Scientist: The target is a bacterial toxin of the BrnT family, with this sequence: MNFEWNELKDQRNYKKHGIFFAEAATALFDPHAIQIPDHDSDSSEERFIALGYSIKSRLLIVVYTIRTYVGKEEVYRIISARKATKTEQKQYEK

The starting nanobody, numbered sequentially along its chain like the target, is: DVQLQESGGGLVQAGGSLRLSCAASGSIDDFYDMGWWRQAPGKEREFVARIAFGTIKNLADSVKGRFTISIDSAENTLALQMNRLKPEDTAVYYCFASDSREYWGQGTQVTVSS

A model of the two together, with the target as the first chain:
Amino acid sequence: MNFEWNELKDQRNYKKHGIFFAEAATALFDPHAIQIPDHDSDSSEERFIALGYSIKSRLLIVVYTIRTYVGKEEVYRIISARKATKTEQKQYEK
Amino acid sequence: DVQLQESGGGLVQAGGSLRLSCAASGSIDDFYDMGWWRQAPGKEREFVARIAFGTIKNLADSVKGRFTISIDSAENTLALQMNRLKPEDTAVYYCFASDSREYWGQGTQVTVSS
Repeated sequence: MNFEWNELKDQRNYKKHGIFFAEAATALFDPHAIQIPDHDSDSSEERFIALGYSIKSRLLIVVYTIRTYVGKEEVYRIISARKATKTEQKQYEK
Repeated sequence: DVQLQESGGGLVQAGGSLRLSCAASGSIDDFYDMGWWRQAPGKEREFVARIAFGTIKNLADSVKGRFTISIDSAENTLALQMNRLKPEDTAVYYCFASDSREYWGQGTQVTVSS
């Protein structure tokens, strides 16, 4: 998997949620991660929400999009990330 | 096989309220994503509201502040409270749910008259 993100959004996300996008990206490698579409009306690109464990063993909600550049494999663009709530953890454990 | 059944549609005057319900044949807690879409005559189906993972709520800009989405675990239903209805809200409203596959109800008509 190839990842990208906006560095300013990464810094803002860390200040707000305590999660760097580099950690968030590792949650997409969780083989049990649950991925669903995100219906954000302001986006021209289809977004997705993942619920998965990071390499730091934290259950995260990660918002991302998938981009395909000419002559390259898919790139996952991280938009935001935060720790999952207890309610969201129950969804993962079911 | 999952079945979704909408109820609560009808005819209402502008400024009025309606509450839609969606009952699932299985446990509502088995879905990762649930929501409402609507389709007016001659238009494409459009997003209205959703709840993901039991916590993440999104509403279309056209209904923010007027519509509220909720899950009633005791009744095993998804609800859409629609307040301050406008003629532009006239449509067939469809319940949507997903557990990695997508399921749709048959729809309920909402008609808002001036």

Colleague: All the structures here are computed rather than measured, so every effect on binding is a prediction.

Scientist: What does G54L in the binder's CDR2 do?

Colleague: Predicted affinity is much higher. Glycine has no side chain and only grazes the target's helical residues T87 and Q91, whereas leucine rests against both. The binder's Y32 also gains contact with Q91. Leucine probably fills an empty space beside the helix, and this mutant becomes the best design so far.

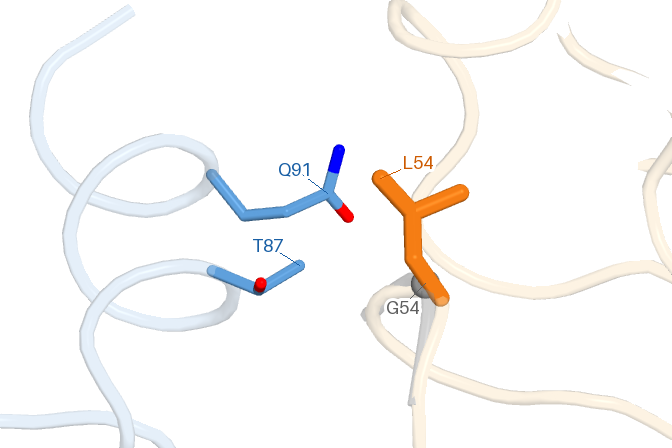
G54L beside target T87 and Q91, with the old side chain gray, the new one orange and target residues blue. Each close-up shows one of several predicted models, with close polar atoms joined by dashes; the text counts only contacts that most of the models share.

Scientist: What about adding D29Y/N58K?

Colleague: The pair is predicted to be neutral. In CDR1, position 29 hydrogen-bonds to the target's Q91 and K94 through its backbone, which tyrosine does just as aspartate did. In CDR2, N58 only brushes target D38, while lysine forms a salt bridge with D40. However, the binder's F53 loses contact with target I49, so gains and losses may cancel. Neither mutation is kept.

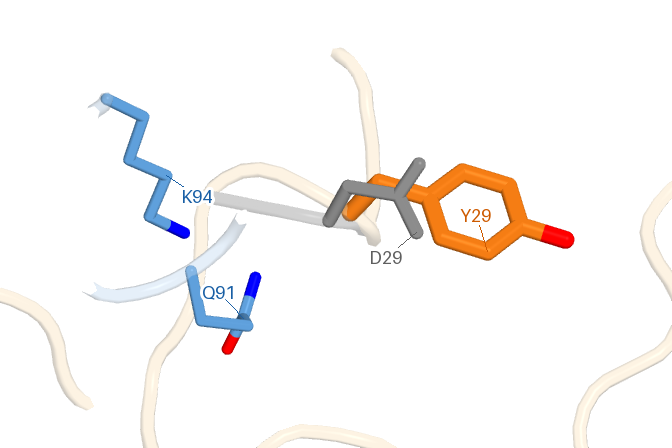
D29Y with target Q91 and K94.

Scientist: How does D30L/Y32F/R50H/F53H fare?

Colleague: It is expected to reduce affinity sharply, and no reliable bound arrangement emerges. Beforehand, the binder's D30 just reaches target K94, Y32 lies against I34 and Q91, and R50 forms a salt bridge with D38. F53 sits among the target's I34, I36, I49, L51, I61 and Q91. Histidine is probably too polar for that largely hydrophobic patch and too short to replace arginine, but the four mutations can't be separated.

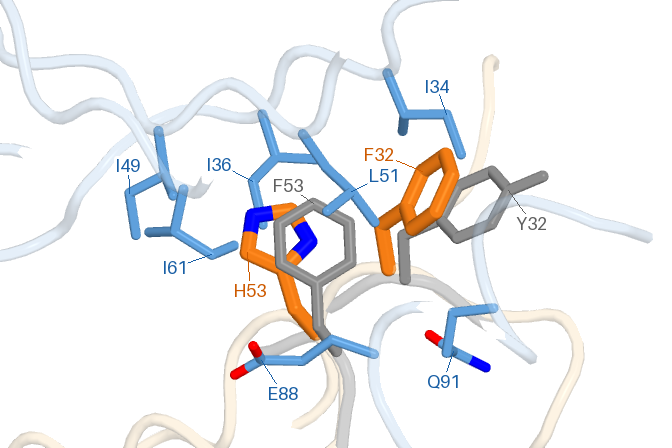
F53H and Y32F overlaid on the earlier design's pose, with target I34, I36, I49, L51, I61, E88 and Q91.

Scientist: And Y32D on its own?

Colleague: Predicted affinity is far lower, with no dependable model of the complex. The tyrosine ring covers target I34 and Q91, and a short, charged aspartate offers much less surface. In this background, losing that cover seems too costly, so we keep G54L alone.

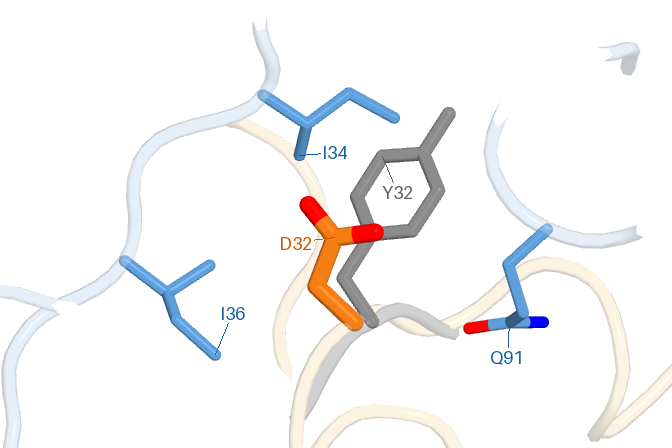
Y32D overlaid on the earlier design's pose, with target I34, I36 and Q91.

Scientist: What happens with N58K/D99N?

Colleague: This is predicted to be beneficial. Where N58 grazes only target D38, lysine lightly touches D38, H39 and D40. Position 99, in CDR3, has no stable target contact before or after. Such faint contacts explain little, though both mutations make the binder more positive, which may suit that acidic target loop. Both join G54L in the best design so far.

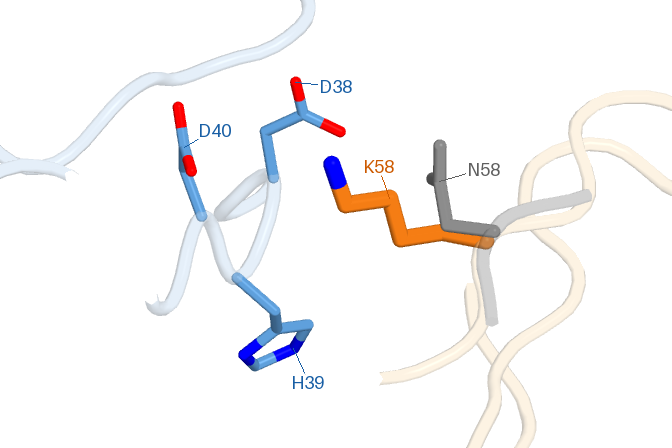
N58K near target D38, H39 and D40.

Scientist: From there, what does D29N/F31Y/R50T/T55L give?

Colleague: A large drop in predicted affinity, and the binder's placement becomes uncertain. The binder's D29 and F31 lie by target Q91 and K94, but the more obvious risks are in CDR2. R50 hydrogen-bonds to the backbone of target P37 and D38 and pairs with the charge of D38, a job threonine is too short and uncharged to do. T55 hydrogen-bonds to target E88, which a leucine side chain cannot. Either loss could contribute.

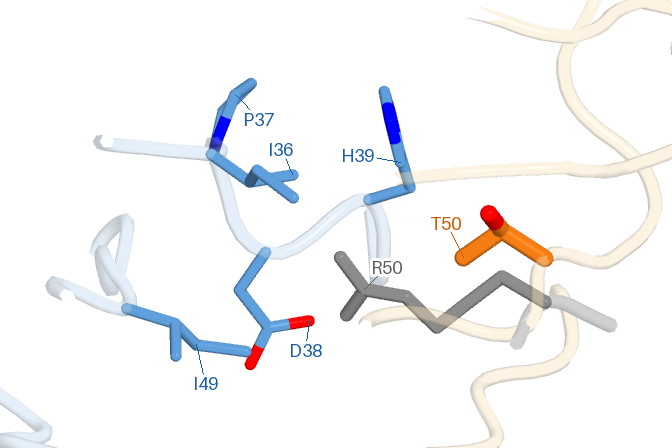
R50T with target I36, P37, D38, H39 and I49.

Scientist: Suppose we put asparagine back with K58N.

Colleague: That is expected to reduce affinity. Asparagine still skims target D38 and H39 but no longer reaches D40. Since N99 remains, this isolates a contribution from the lysine, plausibly a loose attraction to the two aspartates. K58 stays.

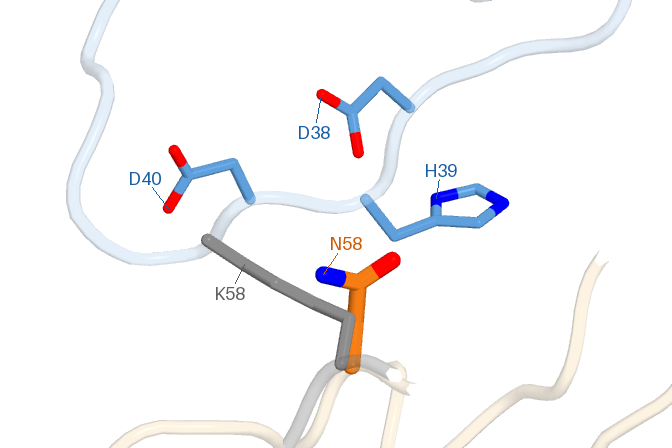
K58N near target D38, H39 and D40.

Scientist: What about F31Y/A52G?

Colleague: The pair is predicted to be strongly deleterious, leaving no trustworthy bound structure. The binder's F31 makes only slight contact with target Q91 and K94, as does A52 with I36, so the contacts don't explain a loss this large. Glycine might loosen CDR2 next to F53, or the added hydroxyl might disturb CDR1.

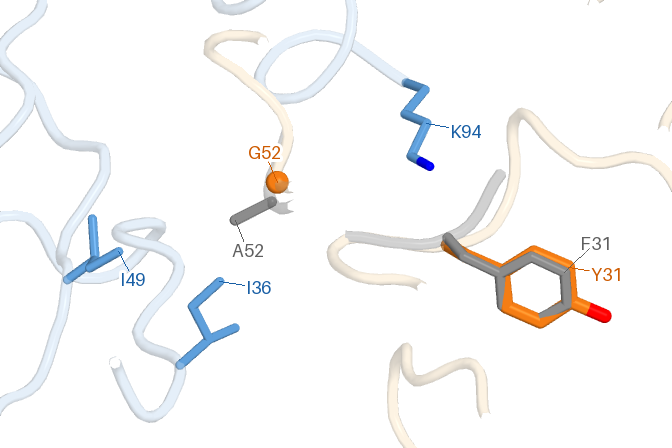
F31Y and A52G overlaid on the earlier design's pose, with target I36, I49 and K94.

Scientist: What does F53A do by itself?

Colleague: Predicted affinity falls steeply, and the complex can't be modelled with confidence. The phenylalanine ring bridges the target's strand residues I34, I36, I49, L51 and I61 and also meets Q91. A methyl group can't span that patch, which suggests the ring is a main anchor.

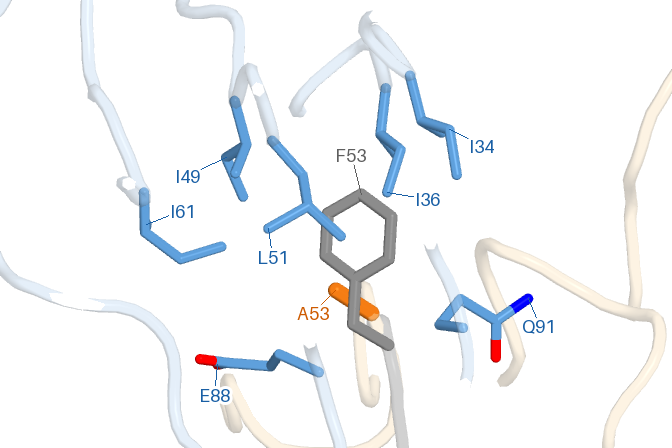
F53A with target I34, I36, I49, L51, I61, E88 and Q91.

Scientist: And D30E/F31P/Y32F/F53Y?

Colleague: These are expected to reduce affinity greatly, again without a credible docked structure. In CDR1, D30 has a backbone hydrogen bond to target K94, and Y32 leans on I34, Q91 and K94. Proline between them could distort the loop. Tyrosine at 53 keeps the ring but brings a hydroxyl into hydrophobic surroundings. Both explanations are plausible, and neither is isolated.

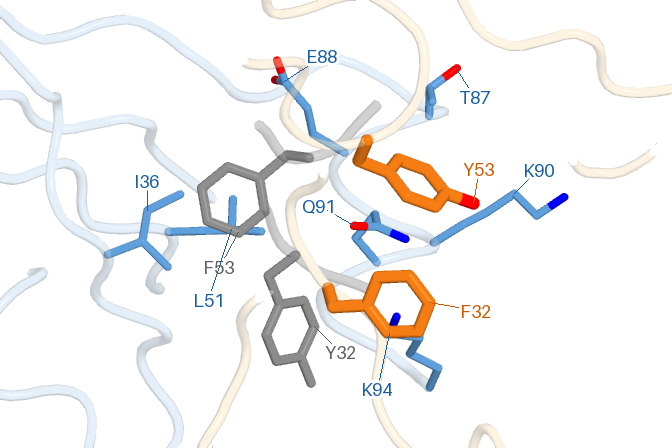
F53Y and Y32F overlaid on the earlier design's pose, with target I36, L51, T87, E88, K90, Q91 and K94.

Scientist: How about D29S/Y32D/M34V/S100R?

Colleague: Predicted affinity is higher. The binder's D32 keeps contact with target I34, gives up Q91 and forms a salt bridge with K94. The backbone bonds in CDR1 shift too: S29 keeps the one to Q91, F31 gains one to Q91, and positions 29 and 30 both lose theirs to K94. The binder's V34 and R100 make no lasting target contact, like the residues they replace.

Y32D alone was strongly deleterious in an earlier background, so its effect evidently depends on context. The accompanying changes may let the loop present aspartate to K94, but no single mutation can take the credit. All four enter the best design so far.

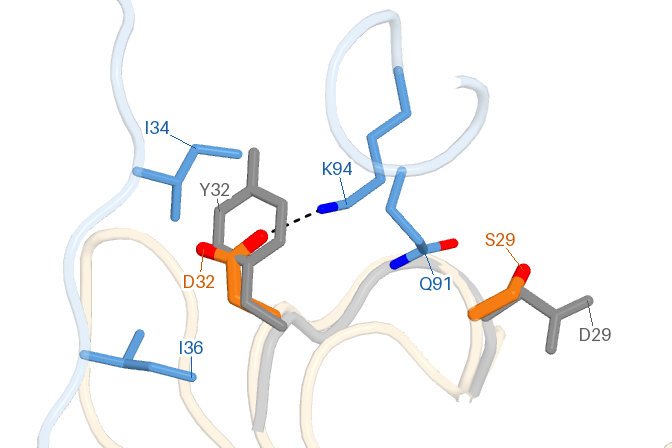
Y32D and D29S with target I34, I36, Q91 and K94.

Scientist: What does R50Y/L54F do to that design?

Colleague: It is predicted to be deleterious. Tyrosine still touches target D38 and H39 and hydrogen-bonds to D38, but arginine's salt bridge and its bonds to the backbone of P37 and D38 are gone. F54 keeps Q91 but loses T87, and the binder's F53 loses Q91. New contacts appear, including a hydrogen bond from binder D33 to target H39, but they apparently don't compensate.

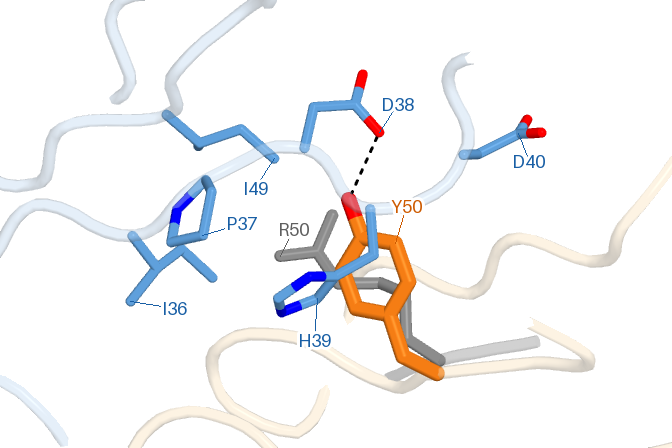
R50Y with target I36, P37, D38, H39, D40 and I49.

Scientist: And D32F/L54K?

Colleague: Predicted affinity is much lower. Phenylalanine still meets target I34 but can't form the salt bridge with K94. Lysine at 54 touches Q91 without reaching T87. The binder's S29 and F31 also lose their backbone bonds to Q91, and R50 loses its bond to the backbone of D38, so the disturbance appears to spread across both loops.

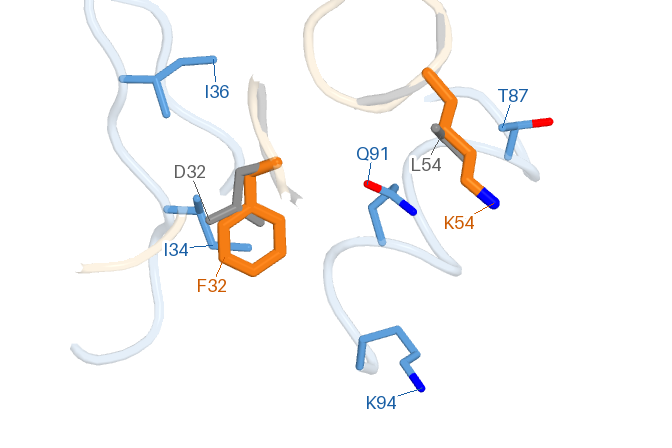
D32F and L54K with target I34, I36, T87, Q91 and K94.

Scientist: What about a larger side chain at 55, with T55Y?

Colleague: That is expected to reduce affinity substantially. Threonine fits against target T87 and E88 and hydrogen-bonds to E88. Tyrosine contacts T85 and E88 instead, without that bond. The binder's L54 also loses T87, and R50 loses both H39 and its bond to the D38 backbone. The bulky ring probably pushes CDR2 out of position.

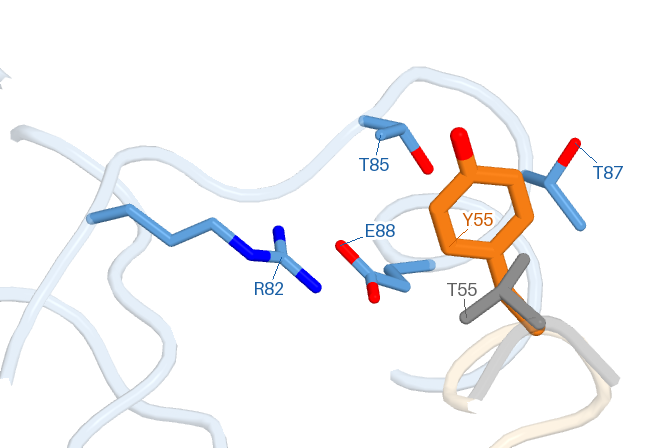
T55Y with target R82, T85, T87 and E88.

Scientist: How does D32S/L54I turn out?

Colleague: The prediction is strongly deleterious. Serine only brushes target I34, I36 and Q91, and the K94 salt bridge disappears. Isoleucine keeps both of leucine's partners, T87 and Q91, and the binder's F53 gains I49. Yet F31 loses its backbone bond to Q91, and R50 loses H39 and its bond to the D38 backbone. The contacts point more toward serine, though isoleucine's different branching could also matter.

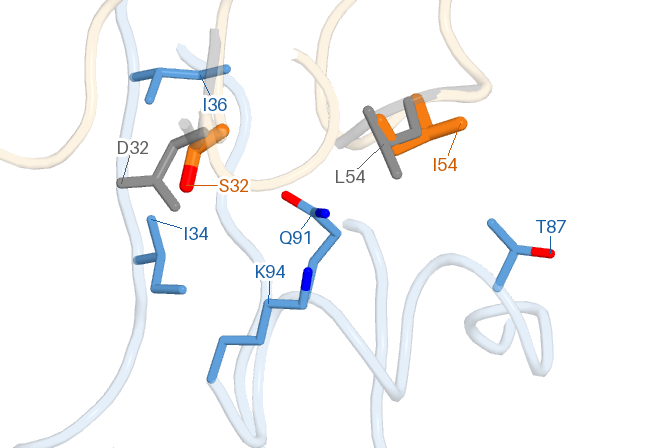
D32S and L54I with target I34, I36, T87, Q91 and K94.

Scientist: What is the effect of D32F/K58S/R100Y/R101S?

Colleague: Predicted affinity drops a long way. F32 retains target I34 but not the K94 salt bridge, and the hydrogen bonds from F31 to Q91 and from R50 to the D38 backbone are lost. S58 contacts target D40 but carries no charge. Positions 100 and 101 in CDR3 have no persistent target contact either way. Removing so much positive charge may weaken attraction to the target's acidic loop, although that can't be separated from the change at 32.

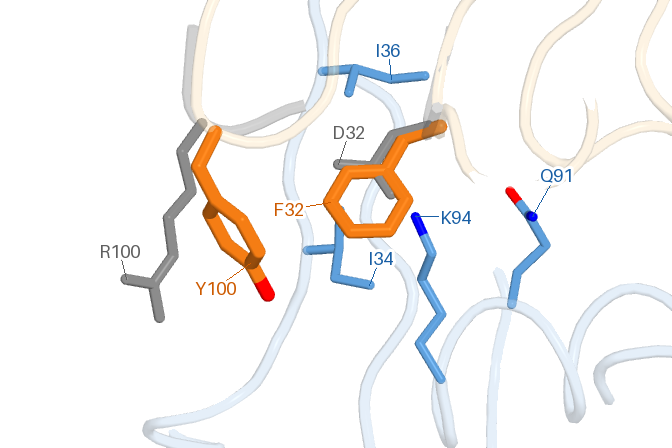
D32F and R100Y with target I34, I36, Q91 and K94.

Scientist: And F53G?

Colleague: It is predicted to be severely deleterious, and no convincing complex forms in the model. Glycine removes the ring that lies against target I34, I36, L51, I61 and Q91, and may make the loop floppier. As with alanine, the hydrophobic patch is presumably left unfilled.

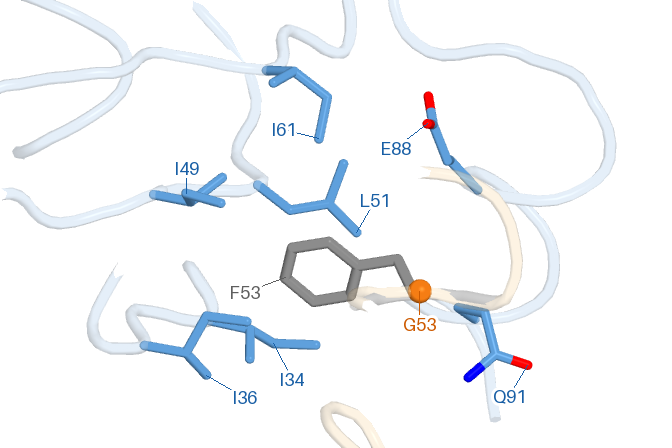
F53G overlaid on the earlier design's pose, with target I34, I36, I49, L51, I61, E88 and Q91.

Scientist: Which design comes out best overall?

Colleague: The one carrying D29S/Y32D/M34V/G54L/N58K/D99N/S100R. Its interface is modelled with confidence, and its predicted affinity is much higher than that of the starting nanobody. Its sequence is: DVQLQESGGGLVQAGGSLRLSCAASGSISDFDDVGWWRQAPGKEREFVARIAFLTIKKLADSVKGRFTISIDSAENTLALQMNRLKPEDTAVYYCFASNRREYWGQGTQVTVSS

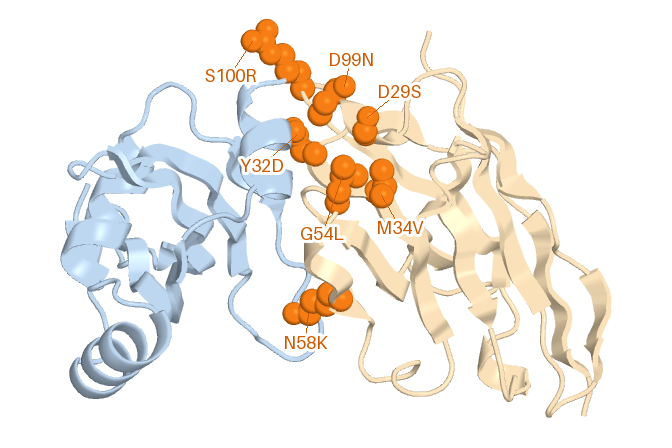
The whole final complex, with the target pale blue, the binder pale orange and side chains that differ from the start as orange spheres.

Scientist: So what does this target want from a binder?

Colleague: The predictions favor an interface centered on CDR2. The target's hydrophobic strands take phenylalanine at binder position 53, with I56 alongside. The helix favors leucine at 54, against T87 and Q91, and a small hydrogen-bonding threonine at 55, against E88. The acidic loop suits arginine at 50 and lysine at 58, while the framework's W37 and F47 rest against target H39.

In CDR1, the models favor backbone hydrogen bonds to target Q91 and a side chain at 32 that touches I34. That can be tyrosine or, with suitable accompanying mutations, an aspartate that pairs with K94.

They argue against shrinking F53, putting a bulky ring at 55 or removing the charge at 58. Every mutant that replaces R50 or L54, or removes D32 once its salt bridge has formed, also has lower predicted affinity, though each of those carries other mutations too.